The target is a YfiR family protein from the Pseudomonadaceae, and the binder is a 63-residue minibinder.

Target sequence: MYLNRPVFMRANRKALCCTLLALLPILARAESSDADSATLRATQVAHVVHGILSYARWPQQPEALRLCVIAPTEYADLLWQNHELESSQPVQAKRLLVDSPLLATDCEAVYLGVIEESQRVTLFSRLVGKPILTISETSQACSEGSLFCLDISDDHVAFKVNLDAVARSGIRIHPNVLQLGKRAGPHP

Starting binder: MVKFPKFTKSKEEGIKEVKEFYKKLFGGSSDIIEVEVNEDLPPLKKDEDWDEVIKKYWKILKK

The site combines an exposed target strand, around V157 to V161, with neighboring helices and loops. The binder lays its own strand along that edge and rests its helices near target L163 and P175. All structures and binding changes here are computed predictions, not measurements. Each design is compared with the reference, the best binder so far, which is initially the starting sequence.

Is the combination of V2I, I32Y and P42V expected to enhance or reduce affinity? It is expected to reduce it, so the reference stays. In the binder's strand, Y32 still meets target C142, S143 and N162 but loses the isoleucine's contact with K160. In the loops, I2 lets go of target R172, and V42 keeps a backbone hydrogen bond to target Y55 while leaving Q179 and L180. Each substitution sheds contact, so the cost may be shared.

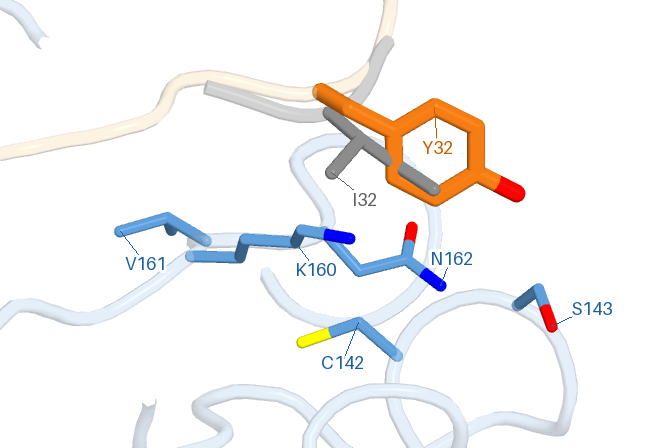
I32Y beside target C142, S143, K160 and N162, with the old side chain gray, the new one orange and target residues blue. Each close-up shows one of several predicted models, with close polar atoms joined by dashes; only those that persist from model to model count as bonds in the text.

If V18A and L44K were adopted, would they be worth keeping? No, predicted binding declines. A18, in the binder's first helix, still touches target A167. Loop residue L44 lies against the rings of target Y55 and H174, whereas the lysine meets target E86 instead. Trading that snug fit for a flexible, charged side chain is a plausible cost, though the smaller alanine may contribute.

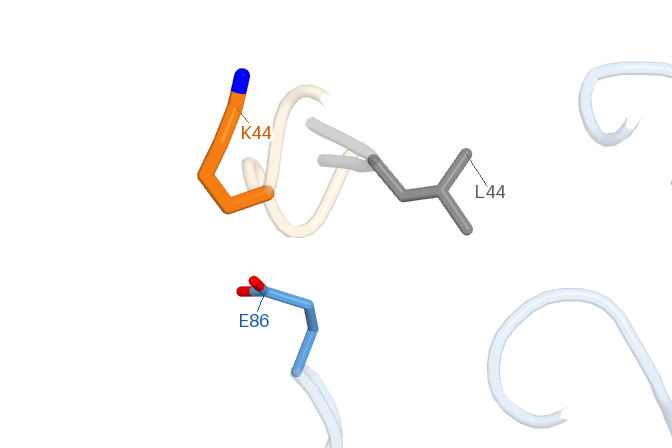
L44K near target E86, with the old binder laid onto the new pose.

Would N38S with W50F be a step backward? No, the prediction is more like standing still, and neither is kept. Binder loop position 38 only grazes the target with either side chain. In the second helix, F50 retains the tryptophan's contacts with target Y55, R57 and H174, giving up A56 for R172 and I173. A smaller aromatic ring appears adequate in this setting.

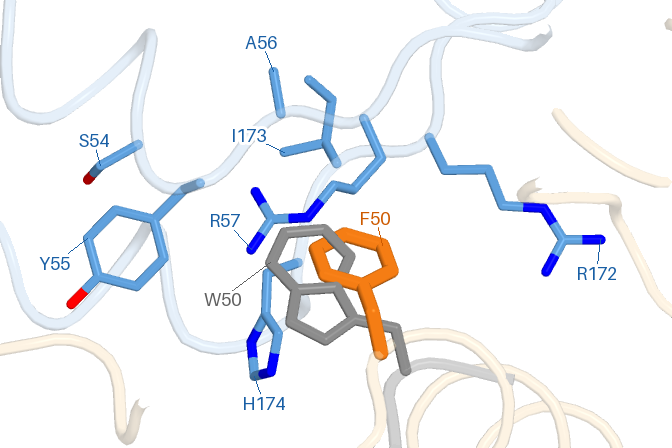
W50F among target Y55, A56, R57, R172, I173 and H174.

Suppose someone swapped in F26M and I54E. Would that be an upgrade? No, it is modelled as a wash, and the reference stands. M26, in the first helix, keeps target L178 but moves from L163 and V177 toward G181 and K182. E54, in the second, exchanges a nonpolar contact with target P175 for a salt bridge to R172. Gains and losses may cancel.

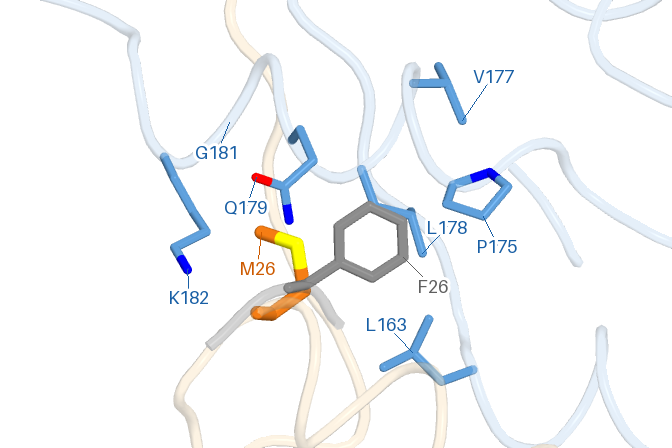
F26M with target L163, V177, L178, G181 and K182.

Is the I33E and L41F variant worth synthesizing for tighter binding? Likely yes: predicted binding improves, and it becomes the reference. Binder loop residue L41 touches only target L180, while phenylalanine also reaches V48, G51, I52, Y55 and F159. Filling this largely hydrophobic pocket is the likeliest explanation, although the mutations are not tested apart. E33 preserves the strand's backbone bond to target V161 and its contact with L163.

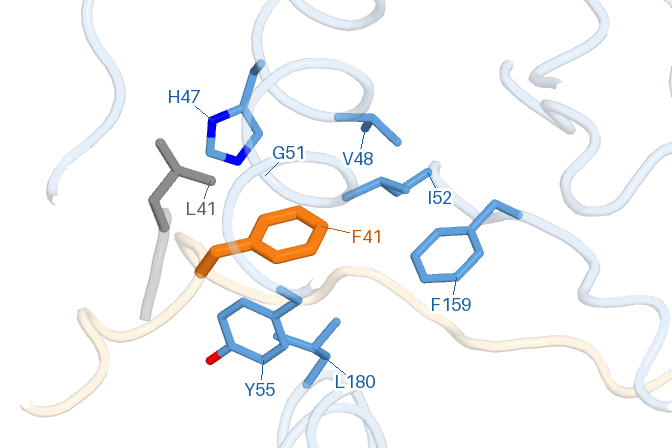
L41F amid target V48, G51, I52, Y55, F159 and L180.

Should Y22M with V35Y raise or lower affinity? It is expected to lower it sharply, and both are dropped. In the reference, Y22 of the first helix nestles against target L163, V166 and I173 and hydrogen-bonds to the I173 backbone. Strand residue V35 pairs with target F159 and touches L180. The variant cannot be placed reliably, so its contacts are unknown, but methionine lacks the hydroxyl and tyrosine could crowd the valine's space.

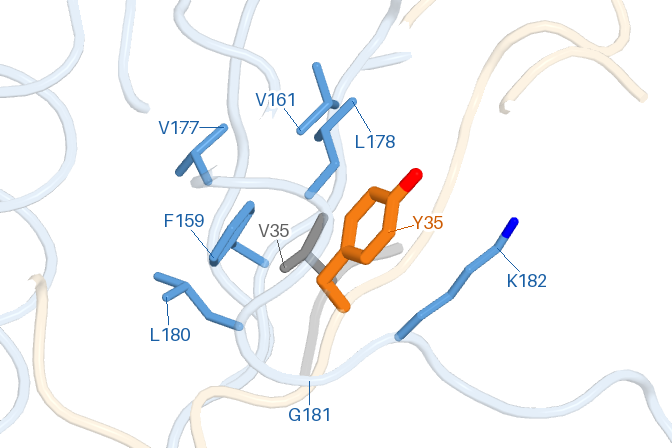
V35Y with target F159, V161, L178 and L180.

Would Y22M, F26A and E48Q be worth keeping? No, computed binding falls steeply. M22 still touches target L163 and V166 but loses both the hydrogen bond and the contact with I173. A26 gives up target L163 and V177, making a backbone bond to K182 instead, while loop residue Q48 retains its hydrogen bond to target H174. Stripping the first helix of these aromatic rings probably hurts. Both Y22M designs fare badly, though neither isolates it.

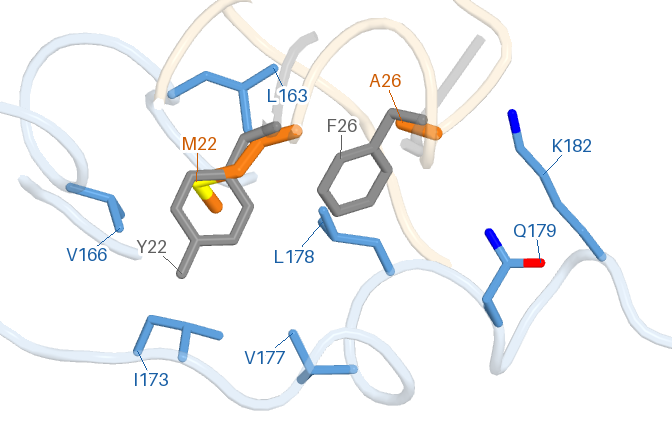
Y22M and F26A near target L163, V166, I173, V177 and K182.

Would T8S, E36F and E39K set this binder back? No, they are a predicted step forward, and all three enter the reference. On the strand, F36 replaces a hydrogen bond to target H156 with contacts to H156, A158, K182 and R183, where a ring can lie along the nonpolar parts of long side chains. Loop position 39, previously marginal, now touches target L180 and hydrogen-bonds to the Q179 backbone. Neighboring binder N38 gains a backbone bond to target L180. Position 8 makes no lasting contact either way, so the other mutations are likelier contributors.

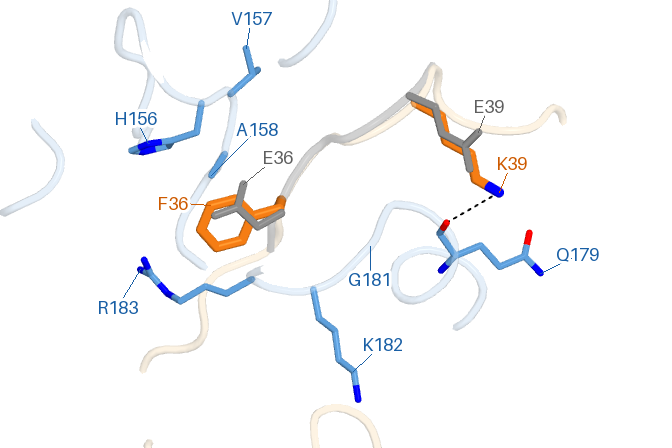
E36F and E39K beside target H156, A158, Q179, K182 and R183.

Suppose F7Y and G27K went in. Would binding be upgraded? No, the prediction is a large downgrade, and they are discarded. Neither binder loop position touches the target steadily, before or after. Binder K39 loses its bond to target Q179, but the contacts do not explain so large a drop. Replacing glycine might strain the turn after the first helix.

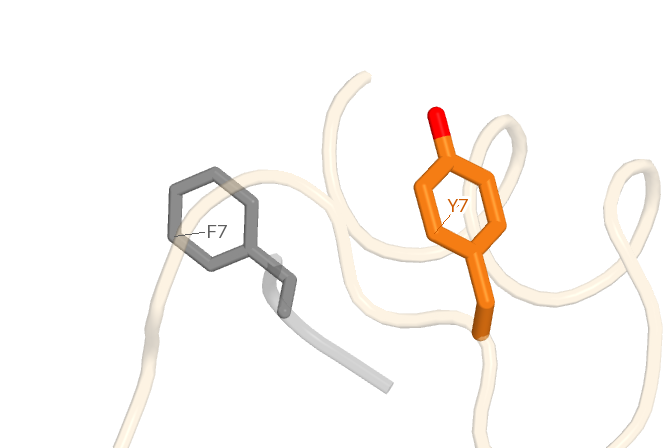
F7Y, with the old binder laid onto the new pose and no target residue close enough to draw.

Is a variant with L25E, G28I and W50F worth making? No, it is predicted to bind far worse. L25, in the first helix, covers target P175 and L178, a nonpolar patch that glutamate abandons. Loop residue I28 newly reaches target L163, but binder K23, F26 and E33 lose it. F50 leaves target Y55 and A56 while gaining I173. Since W50F was tolerated earlier, the other mutations are stronger suspects.

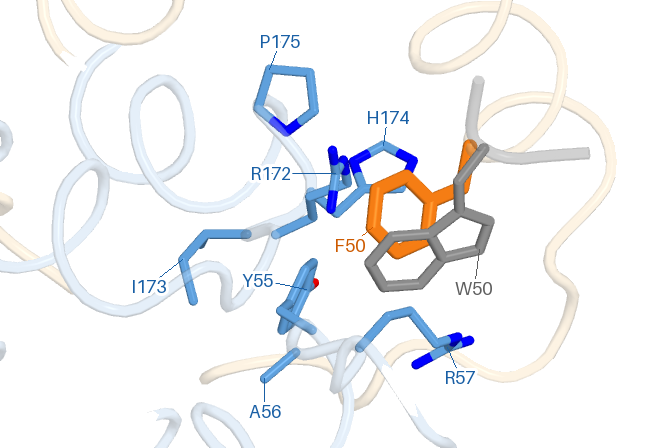
W50F with target Y55, A56, R57, R172 and H174.

What are K9P, L25E and W50F expected to do to affinity? They are expected to reduce it greatly, so the reference holds. Loop position 9 stays clear of the target. E25 now touches target P175 but still misses L178, and F50 keeps only target R57 and H174. A charge seems a poor substitute for L25, although both designs carrying it also carry W50F.

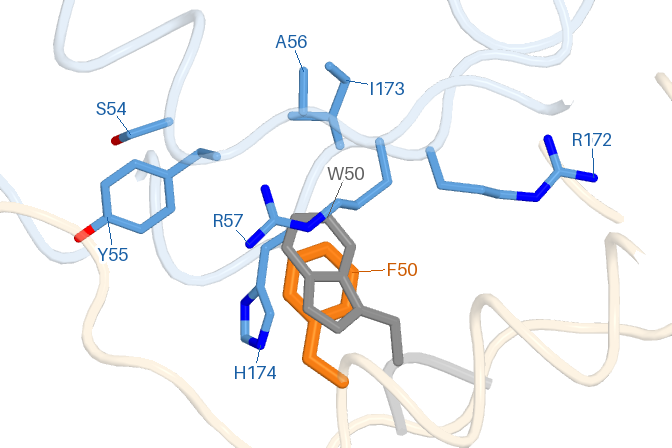
W50F near target Y55, R57 and H174.

If K9P and L44P were adopted, would they earn their place? No, modelled binding declines. P9 again makes no steady contact, while P44 retains target Y55 and H174 and adds S54. However, binder N38 and K39 lose their hydrogen bonds to target L180 and Q179. Proline may restrict this loop unfavorably, but K9P cannot be excluded.

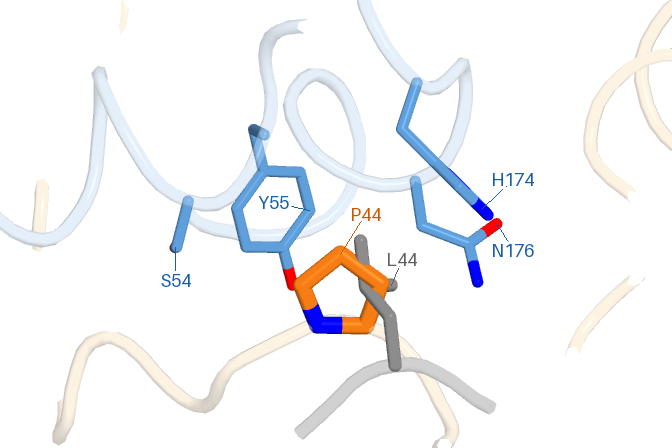
L44P beside target S54, Y55 and H174.

Would V37L with P42N be a step backward? Yes, predicted binding worsens greatly, and neither is kept. Just past the binder's strand, L37 preserves the backbone pairing with target V157 and contact with F159, and adds V48. N42 keeps the backbone bond to target Y55. Yet binder V35, N38 and K39 lose interactions with target L180 or Q179. Added bulk or the loss of proline's rigidity may shift the loop.

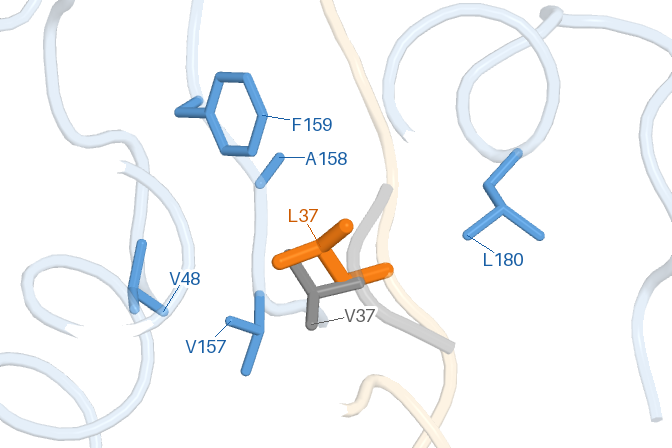
V37L with target V48, V157, F159 and L180.

Suppose someone introduced V35A and F41Y. Would that be an upgrade? No, it is a large predicted downgrade, leaving the reference unchanged. A35 maintains strand pairing with target F159 but trades L180 for G181. Y41 keeps target G51 and L180 and meets H47, but loses I52, Y55 and F159. The hydroxyl probably suits the hydrophobic pocket poorly, though the shortened valine could also matter.

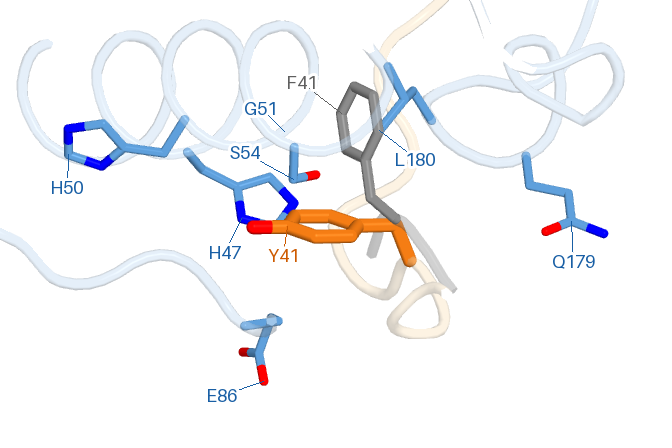
F41Y near target H47, G51 and L180.

Is the I15V and W50F variant worth synthesizing for tighter binding? No, it is computed to bind worse and is set aside. V15, in the first helix, still touches target A167 and R168, and F50 exchanges target A56 for I173. Further away, binder N38 and K39 lose their bonds to target L180 and Q179. The small local changes do not clearly explain the decline.

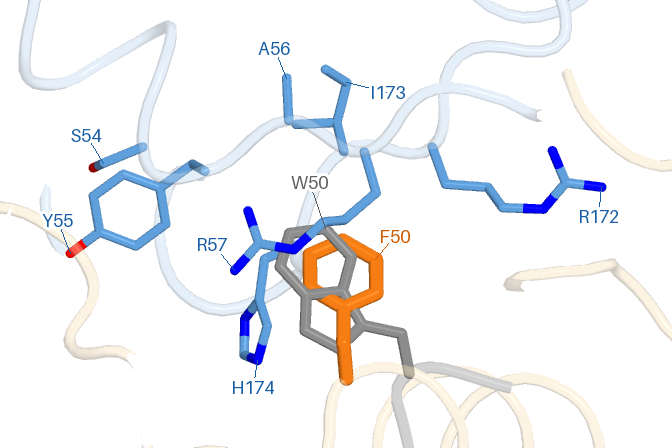
W50F among target Y55, A56, R57, R172, I173 and H174.

The best design overall carries T8S, I33E, E36F, E39K and L41F. It is predicted to bind far better than the starting binder, with a confidently modelled interface.

Final binder: MVKFPKFSKSKEEGIKEVKEFYKKLFGGSSDIEEVFVNKDFPPLKKDEDWDEVIKKYWKILKK

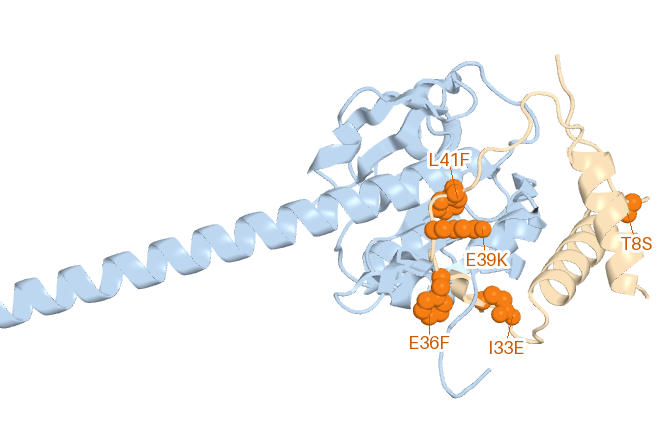
The final complex, with the target pale blue, the binder pale orange and side chains that differ from the start as orange spheres.

What does this target want from a binder? The predictions favor backbone pairing from binder positions 33, 35 and 37 to target V161, F159 and V157, with compact valines at 35 and 37. They favor phenylalanine at 41 in the pocket by target I52, Y55 and F159, and F36 with K39 along target Q179 to R183. On the first helix, they favor Y22 for its ring and its hydrogen bond to target I173, with sizable nonpolar side chains at 25 and 26 over target L163, P175 and L178. L44 and an aromatic at 50, preferably tryptophan, cover target Y55 and H174.

Changes to avoid, all judged in combination with others, include a charge at 25 or 44, a hydroxyl at 41, alanine at 26, and replacing Y22, P42 or the glycines at 27 and 28. Designs can keep or add contacts at a mutated position and still be predicted to bind worse, so the surrounding loop and the binder's own fold deserve equal attention.